# Side-chain edits in a minibinder against a Streptomyces protease

Target, the nickel-type superoxide dismutase maturation protease from Streptomyces: MTGQGREPGAPFGVAEVTGPSMHPTLAHGDRLLVHYGAAVRTGDVAVLRHPLQQDLLIVKRVAERREDGWWVLGDNPYAEGDSRVFGAVPEDLLLGRVRARYRPRPQGQRSVPGLLAWAFSAVRPVLSDRSVSWRLRAR

Starting minibinder, 94 residues: MEVFFFFLLKNGQPYAKVRIVDENGEESYVAFVFDNGKIVRAIYDEEEIRELGDEVKSAKIYLPLSEKDKEKIEKRAEKWGKIFERYIAKKENQ

Backbone model:
Amino acid sequence: MTGQGREPGAPFGVAEVTGPSMHPTLAHGDRLLVHYGAAVRTGDVAVLRHPLQQDLLIVKRVAERREDGWWVLGDNPYAEGDSRVFGAVPEDLLLGRVRARYRPRPQGQRSVPGLLAWAFSAVRPVLSDRSVSWRLRAR
Amino acid sequence: MEVFFFFLLKNGQPYAKVRIVDENGEESYVAFVFDNGKIVRAIYDEEEIRELGDEVKSAKIYLPLSEKDKEKIEKRAEKWGKIFERYIAKKENQ
């Protein structure tokens, strides 16, 4: 999108992941930094309204542009509930792009090696990945 | 005006609730009942919507919709209603 040198004035928000559909990229309980209003491209991870339950926000990977919208798929090959069920998603239901995820510390972890592992992995960018999108389309 | 569809089963019958948010942030609901992928009942009346169940009883009623807006909403509802009915049929075979 931008090359305009603009500071982020676009709305950002936080959303929480529920369910397994983006495993291993995202896990249940992850907190997502969402860039609302950002245009999406193939490979991006996006937040959208579920076409059949439009008060429900879901997170999927953009797999390809189709004539009537974007084909979106979950990263988890065993999960359902993506475009294979509801088809291409119109642009107005795509709300924004996921930029990063924060993974909260596992409850009950008390070991020093466990704390260090968590600290190195707690915040990660969520990068666009066209190769993942290509592989998801093949399945 | 923002329009949000919510498709579900009520007593085994597919229907859509549609949440409408006007420019002032006021919410209202309308509902459609489907049979064989077609709208067989379009419900724009508050008391009828309240009788459909818990999810609509909190809704405030609500702007009059133009006939053009009703047509757009109903066309979208039939398109996705057919997808919803196929989805339900697929799950019942699992």

The site centres on a target loop that runs from hydrophobic Leu52 through polar Gln53 and Gln54 to acidic Asp55, with Arg49 nearby. The binder's first strand pairs with this loop through backbone hydrogen bonds, while its second helix covers target Leu52, Val85, Phe86, Pro90 and Leu93. Below, residues belong to the binder unless marked as the target's.

All structures and outcomes here come from computation, not from experiment.

## Trial 1: Arg19 to His

Changing Arg19 to His leaves the ranking about the same. Arg19, on the second strand, forms a salt bridge with target Asp55, whereas the shorter, mostly neutral histidine finds no lasting partner. The bridge appears dispensable in this setting. The starting design remains the parent sequence, the best so far and the basis for the next edit.

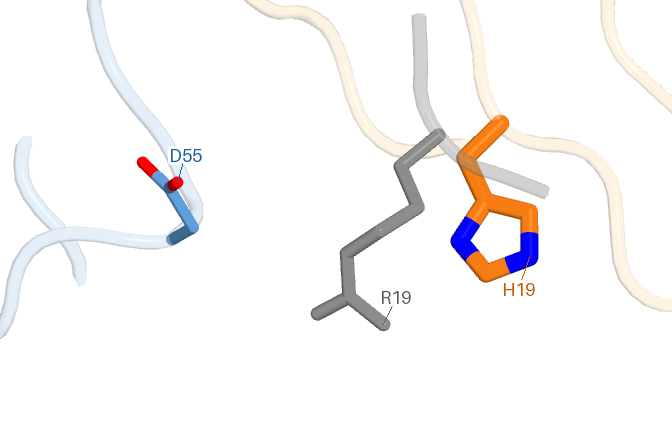
Arg19 to His near target Asp55, with the old side chain in gray, the new one in orange and target residues in blue. The close-ups each come from a single predicted structure, whose polar contacts are dashed; the text follows the consensus of the predictions, so the two can differ.

## Trial 2: Ile83 to Lys

Ile83 to Lys is predicted to impair binding. Ile83 rests against target Phe86 from the second helix, and the lysine variant cannot be placed reliably on the target. A charged group is probably a poor match for this hydrophobic surface. Ile83 stays.

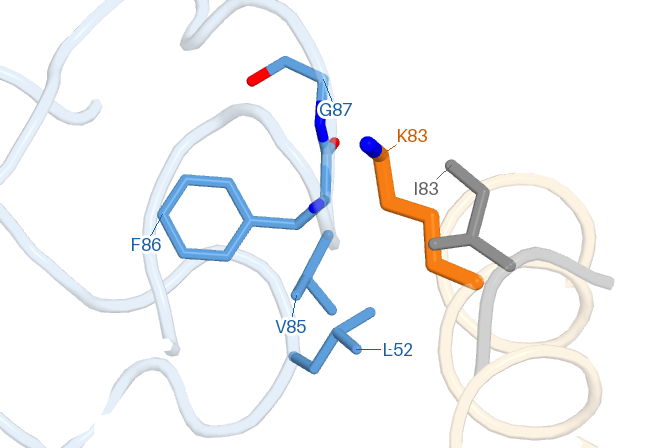
Ile83 to Lys, overlaid on the parent's pose, with target Leu52, Val85, Phe86 and Gly87.

## Trial 3: Phe4 to His and Phe84 to Ile

With Phe4 to His and Phe84 to Ile together, the design ranks worse. In the parent sequence, Phe4 lies against target Arg49, Gln54 and Asp55, and Phe84 against target Leu52. Both replacements offer less hydrophobic surface, but the variant's binding mode is uncertain and neither edit can be singled out. Both are dropped.

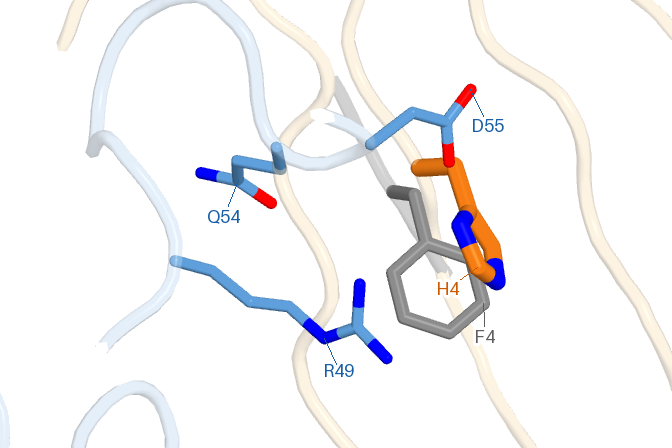
Phe4 to His, overlaid on the parent's pose, with target Arg49, Gln54 and Asp55.

## Trial 4: Trp80 to Leu

The Trp80 to Leu variant is predicted to bind far more tightly. On the second helix, tryptophan leans on target Pro90 and Leu93, while leucine only grazes target Pro51, Leu52 and Gln54. One turn away, Arg76 gains a salt bridge with target Asp92. Since leucine itself touches so little, the benefit may come from removing a bulky ring and letting the helix settle. This variant becomes the parent sequence.

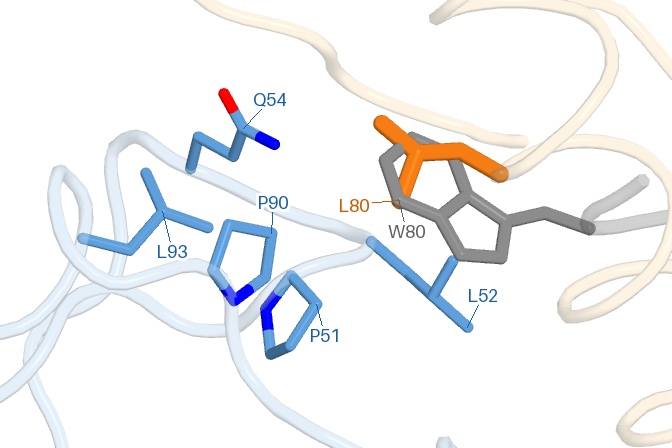
Trp80 to Leu among target Pro51, Leu52, Gln54, Pro90 and Leu93.

## Trial 5: Phe5 to Tyr and Tyr87 to Val

Predicted affinity is higher with Phe5 to Tyr and Tyr87 to Val. Tyr5 keeps the contact and backbone hydrogen bonds that Phe5 makes with target Gln54. Tyr87 touches target Leu52 and Val85 in the parent sequence, and the smaller valine retains only the latter. Elsewhere, Leu80 now sits against target Leu52 and Phe6 reaches target Gln54. This suggests a closer fit, though the share of each edit is unknown. Both are carried forward.

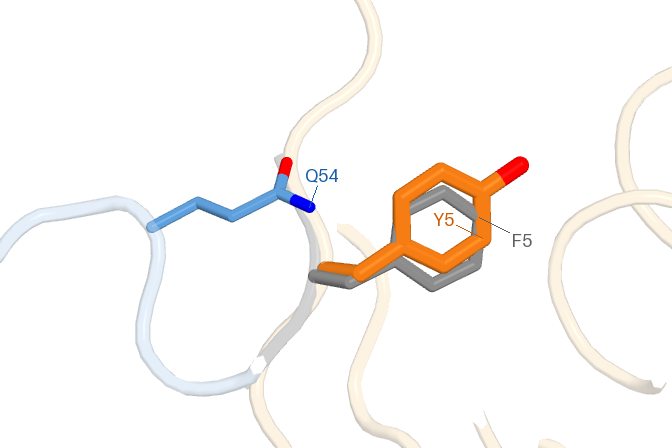
Phe5 to Tyr beside target Gln54.

## Trial 6: Arg76 to Asn

Arg76 to Asn ranks worse. Arginine runs along target Pro90 and pairs its charge with target Asp92, while asparagine holds on to neither. It probably lacks both the reach and the charge this position needs, and Arg76 is retained.

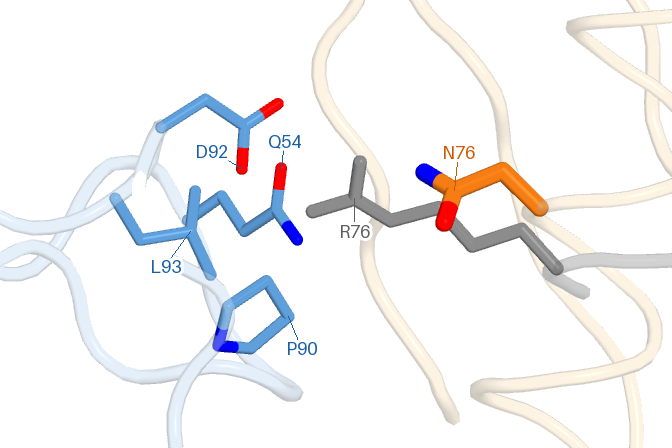
Arg76 to Asn with target Gln54, Pro90, Asp92 and Leu93.

## Trial 7: Phe4 to Asn

Phe4 to Asn leaves predicted affinity essentially unchanged. Asparagine merely brushes target Arg49 and Gln54, which the ring covers, and Leu80 loses its hold on target Leu52. New contacts may compensate: Glu2 forms a salt bridge with target Arg49, and Lys79 meets target Asp68. The parent sequence keeps Phe4.

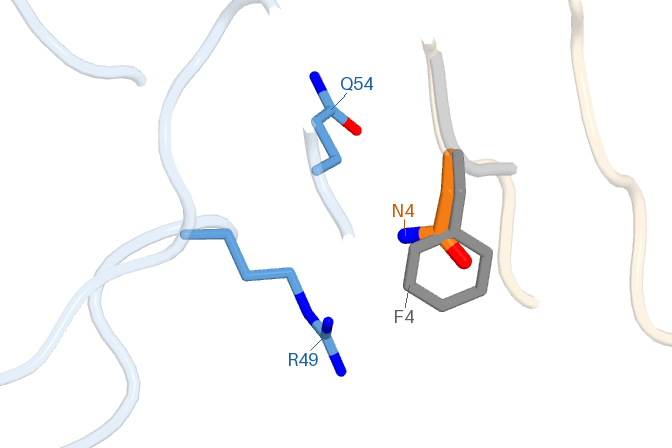
Phe4 to Asn beside target Arg49 and Gln54.

## Trial 8: Arg76 to Phe

With Arg76 to Phe, the design is predicted to bind far more weakly. No reliable pose emerges, so the new contacts are unknown. Phenylalanine cannot replace the salt bridge to target Asp92, and its rigid ring may also be harder to accommodate than asparagine. The edit is dropped.

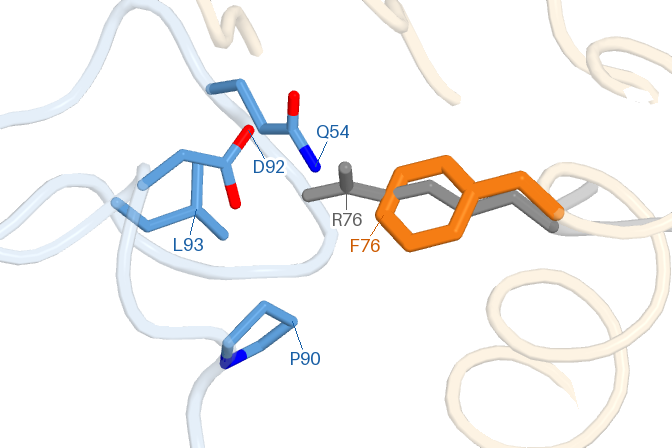
Arg76 to Phe, overlaid on the parent's pose, with target Gln54, Pro90, Asp92 and Leu93.

## Trial 9: Phe6 to Trp

Phe6 to Trp ranks about level with the parent sequence. Phe6 lies across target Gln53, Gln54 and Asp55. Tryptophan keeps the first and last of these, and neighbouring Phe7 loses a backbone hydrogen bond to target Gln53. A larger ring seems to offer this polar stretch no advantage and is not adopted.

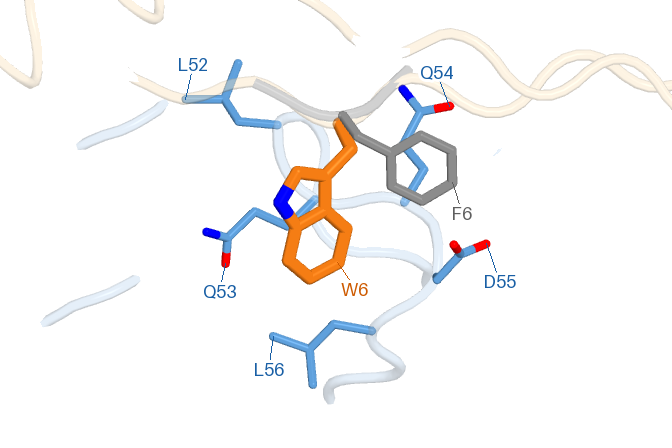
Phe6 to Trp along target Leu52, Gln53, Gln54, Asp55 and Leu56.

## Trial 10: Tyr5 to Val and Phe84 to Trp

Combining Tyr5 to Val with Phe84 to Trp is predicted to impair binding severely. One edit removes the ring beside target Gln54, and the other enlarges the ring against target Leu52. The modelled complex is too uncertain to show whether lost contact, crowding or both are responsible. Neither edit is kept.

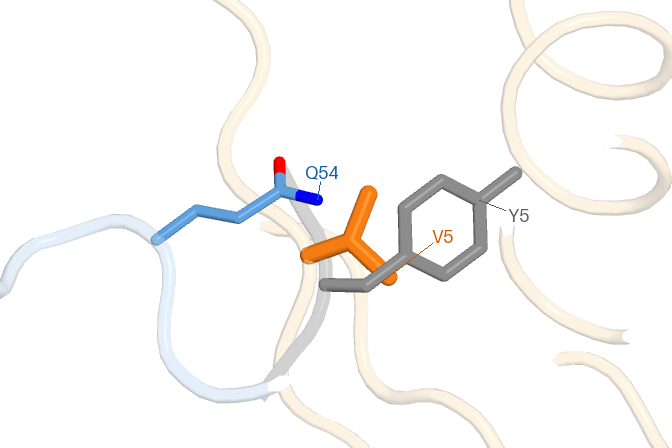
Tyr5 to Val beside target Gln54.

## Trial 11: Ile83 to Tyr

Predicted affinity is lower with Ile83 to Tyr. In the current parent sequence, isoleucine spans target Leu52 and Phe86. Tyrosine touches target Phe86 and Gly87 instead, suggesting that a compact branched side chain better fills the space next to the target loop. Ile83 stays.

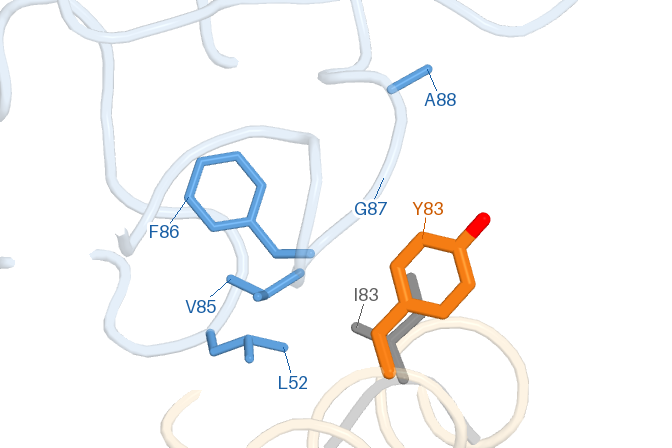
Ile83 to Tyr with target Leu52, Val85, Phe86, Gly87 and Ala88.

## Trial 12: Phe6 to Asn

Phe6 to Asn is predicted to improve binding. Asparagine stays in contact with target Gln53 and Asp55 and adds hydrogen bonds to the target backbone at Gln54 and Asp55, as well as to the side chain of the latter. Its amide probably satisfies polar groups that a phenyl ring can only cover. The gain comes despite Arg19 now lying near the like charge of target Arg49. Asn6 enters the parent sequence.

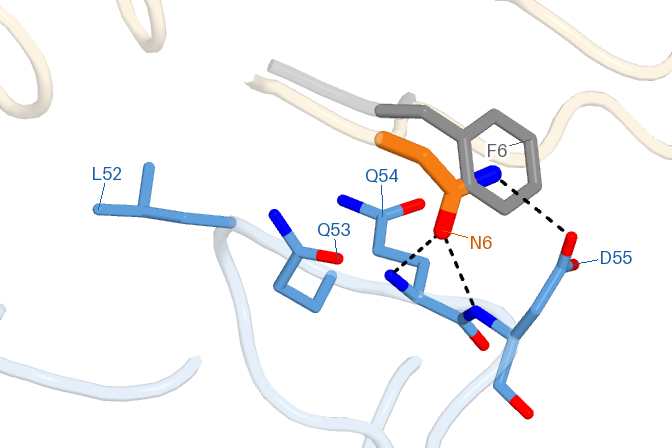
Phe6 to Asn along target Leu52, Gln53, Gln54 and Asp55.

## Trial 13: Phe84 to Tyr

The Phe84 to Tyr variant is predicted to bind about as well as the parent sequence. Either ring rests on target Leu52, and the added hydroxyl gains no evident partner. Phe84 is retained.

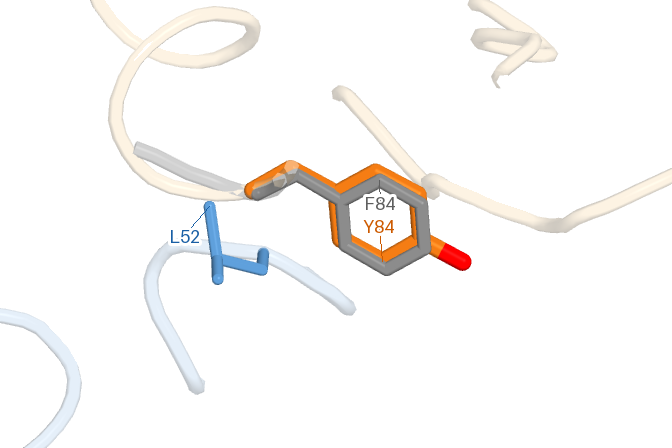
Phe84 to Tyr against target Leu52.

## Trial 14: Phe4 to Trp and Leu80 to Tyr

The pair Phe4 to Trp and Leu80 to Tyr ranks worse. Trp4 preserves the contacts with target Arg49 and Gln54, while Tyr80 trades target Leu52 for target Leu93, a residue that Trp80 also touches in the starting design. That resemblance points to bulk at position 80 as a possible cause, but the trial does not separate the edits. Both are dropped.

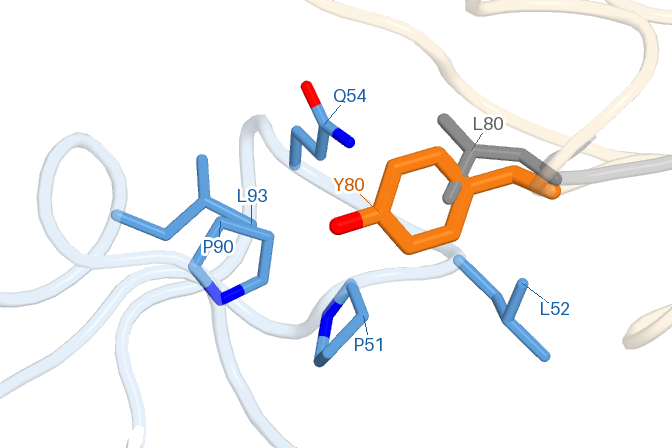
Leu80 to Tyr among target Pro51, Leu52, Gln54, Pro90 and Leu93.

## Trial 15: Tyr5 to Val

On its own, Tyr5 to Val gives a design predicted to bind more weakly. Valine keeps both the backbone hydrogen bonds and the contact with target Gln54, so the contacts do not explain the loss. Tyr5 stays.

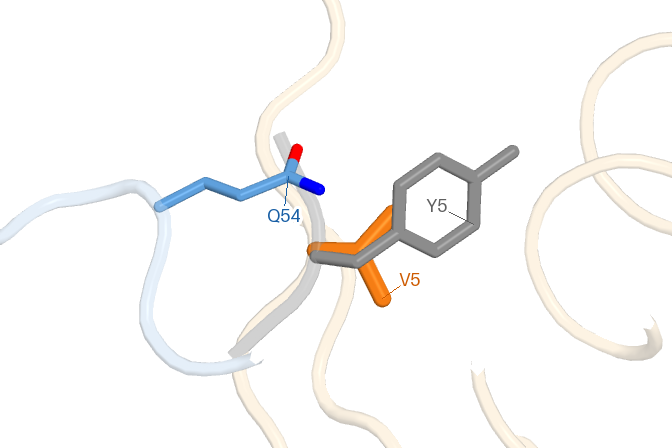
Tyr5 to Val next to target Gln54.

## Trial 16: Ile83 to Tyr

Ile83 to Tyr, now made alongside Asn6, again ranks worse. Isoleucine touches target Leu52 and Phe86, whereas this time tyrosine makes no persistent contact at all. Agreement across two backgrounds supports the idea that the ring fits poorly here, and the parent sequence is unchanged.

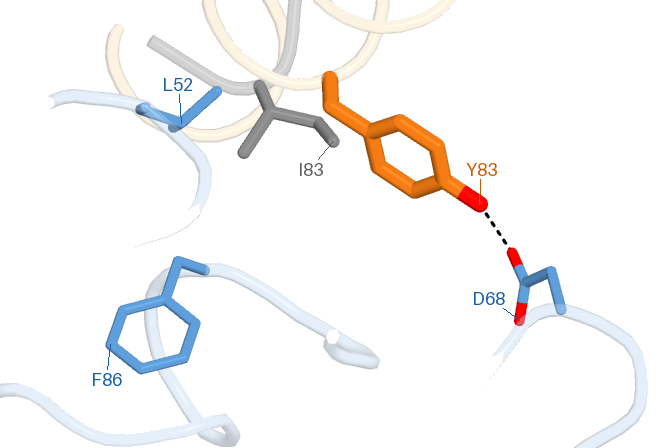
Ile83 to Tyr with target Leu52, Asp68 and Phe86.

## Trial 17: Asn6 to Leu and Arg19 to Ala

Predicted affinity is far lower with Asn6 to Leu and Arg19 to Ala. Leucine still touches target Asp55 but cannot form the amide's hydrogen bonds, and alanine gives up the salt bridge to the same residue. Stripping these polar partners from the carboxylate together is a plausible cause, although the cost of each edit is unresolved. Neither is kept.

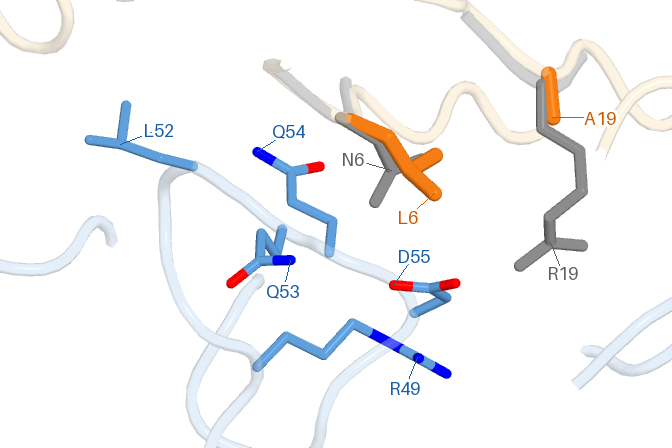
Asn6 to Leu and Arg19 to Ala with target Arg49, Leu52, Gln53, Gln54 and Asp55.

## Trial 18: Asn6 to Phe and Phe84 to His

The variant with Asn6 to Phe and Phe84 to His is predicted to bind far worse. His84 still meets target Leu52, but the amide's hydrogen bonds are gone and the binder shifts. Phe4 replaces Tyr5 as the backbone partner of target Gln54 and leaves target Arg49, Phe6 pairs with target Leu52, and Val3 moves against target Gln54 and Asp55. The strand appears to slip by one residue, which cannot be assigned to either edit alone. Both are dropped.

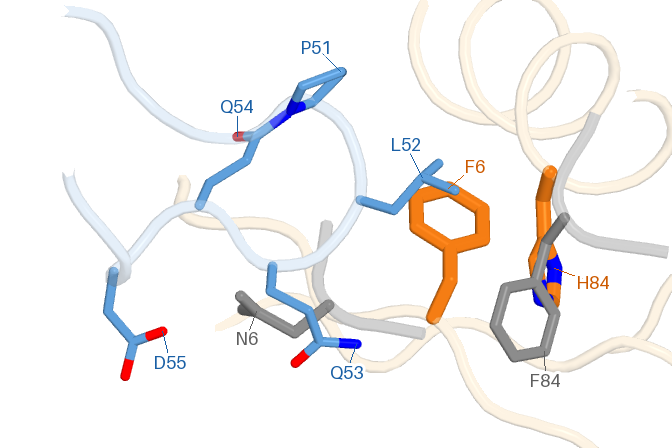
Asn6 to Phe and Phe84 to His with target Pro51, Leu52, Gln53, Gln54 and Asp55.

## The resulting design

The best-ranked design is that of trial 12, carrying Phe5 to Tyr, Phe6 to Asn, Trp80 to Leu and Tyr87 to Val. It ranks far better than the start, and its interface is predicted with confidence.

Final sequence: MEVFYNFLLKNGQPYAKVRIVDENGEESYVAFVFDNGKIVRAIYDEEEIRELGDEVKSAKIYLPLSEKDKEKIEKRAEKLGKIFERVIAKKENQ

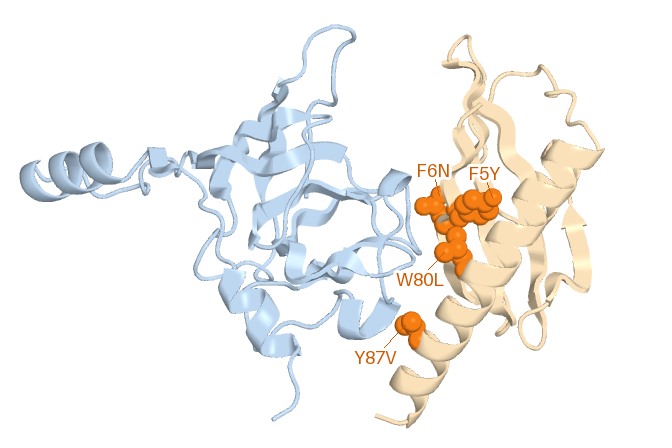
The whole final complex, with the target in pale blue, the binder in pale orange and side chains that differ from the start as orange spheres.

## What this target wants from a binder

The predictions favor a strand whose backbone pairs with target Gln54 and Leu52 through positions 5 and 7. Both are aromatic in the best design, and tyrosine outranks valine at 5. Between them, position 6 does best with asparagine, a small amide that hydrogen bonds to the target loop. Positions 4 and 19 are more permissive, accepting asparagine and histidine respectively in the backgrounds tried.

On the helix, they favor a long, positively charged Arg76 facing target Asp92, and the aliphatic Leu80 and Ile83 over the patch formed by target Leu52 and Phe86. Position 84 takes phenylalanine or tyrosine against target Leu52. Val87 sits on target Val85, though its benefit is seen only together with Tyr5.

The predictions argue against tryptophan and possibly other large rings at 80, lysine or tyrosine at 83, uncharged replacements at 76, and combinations that leave target Asp55 without polar partners.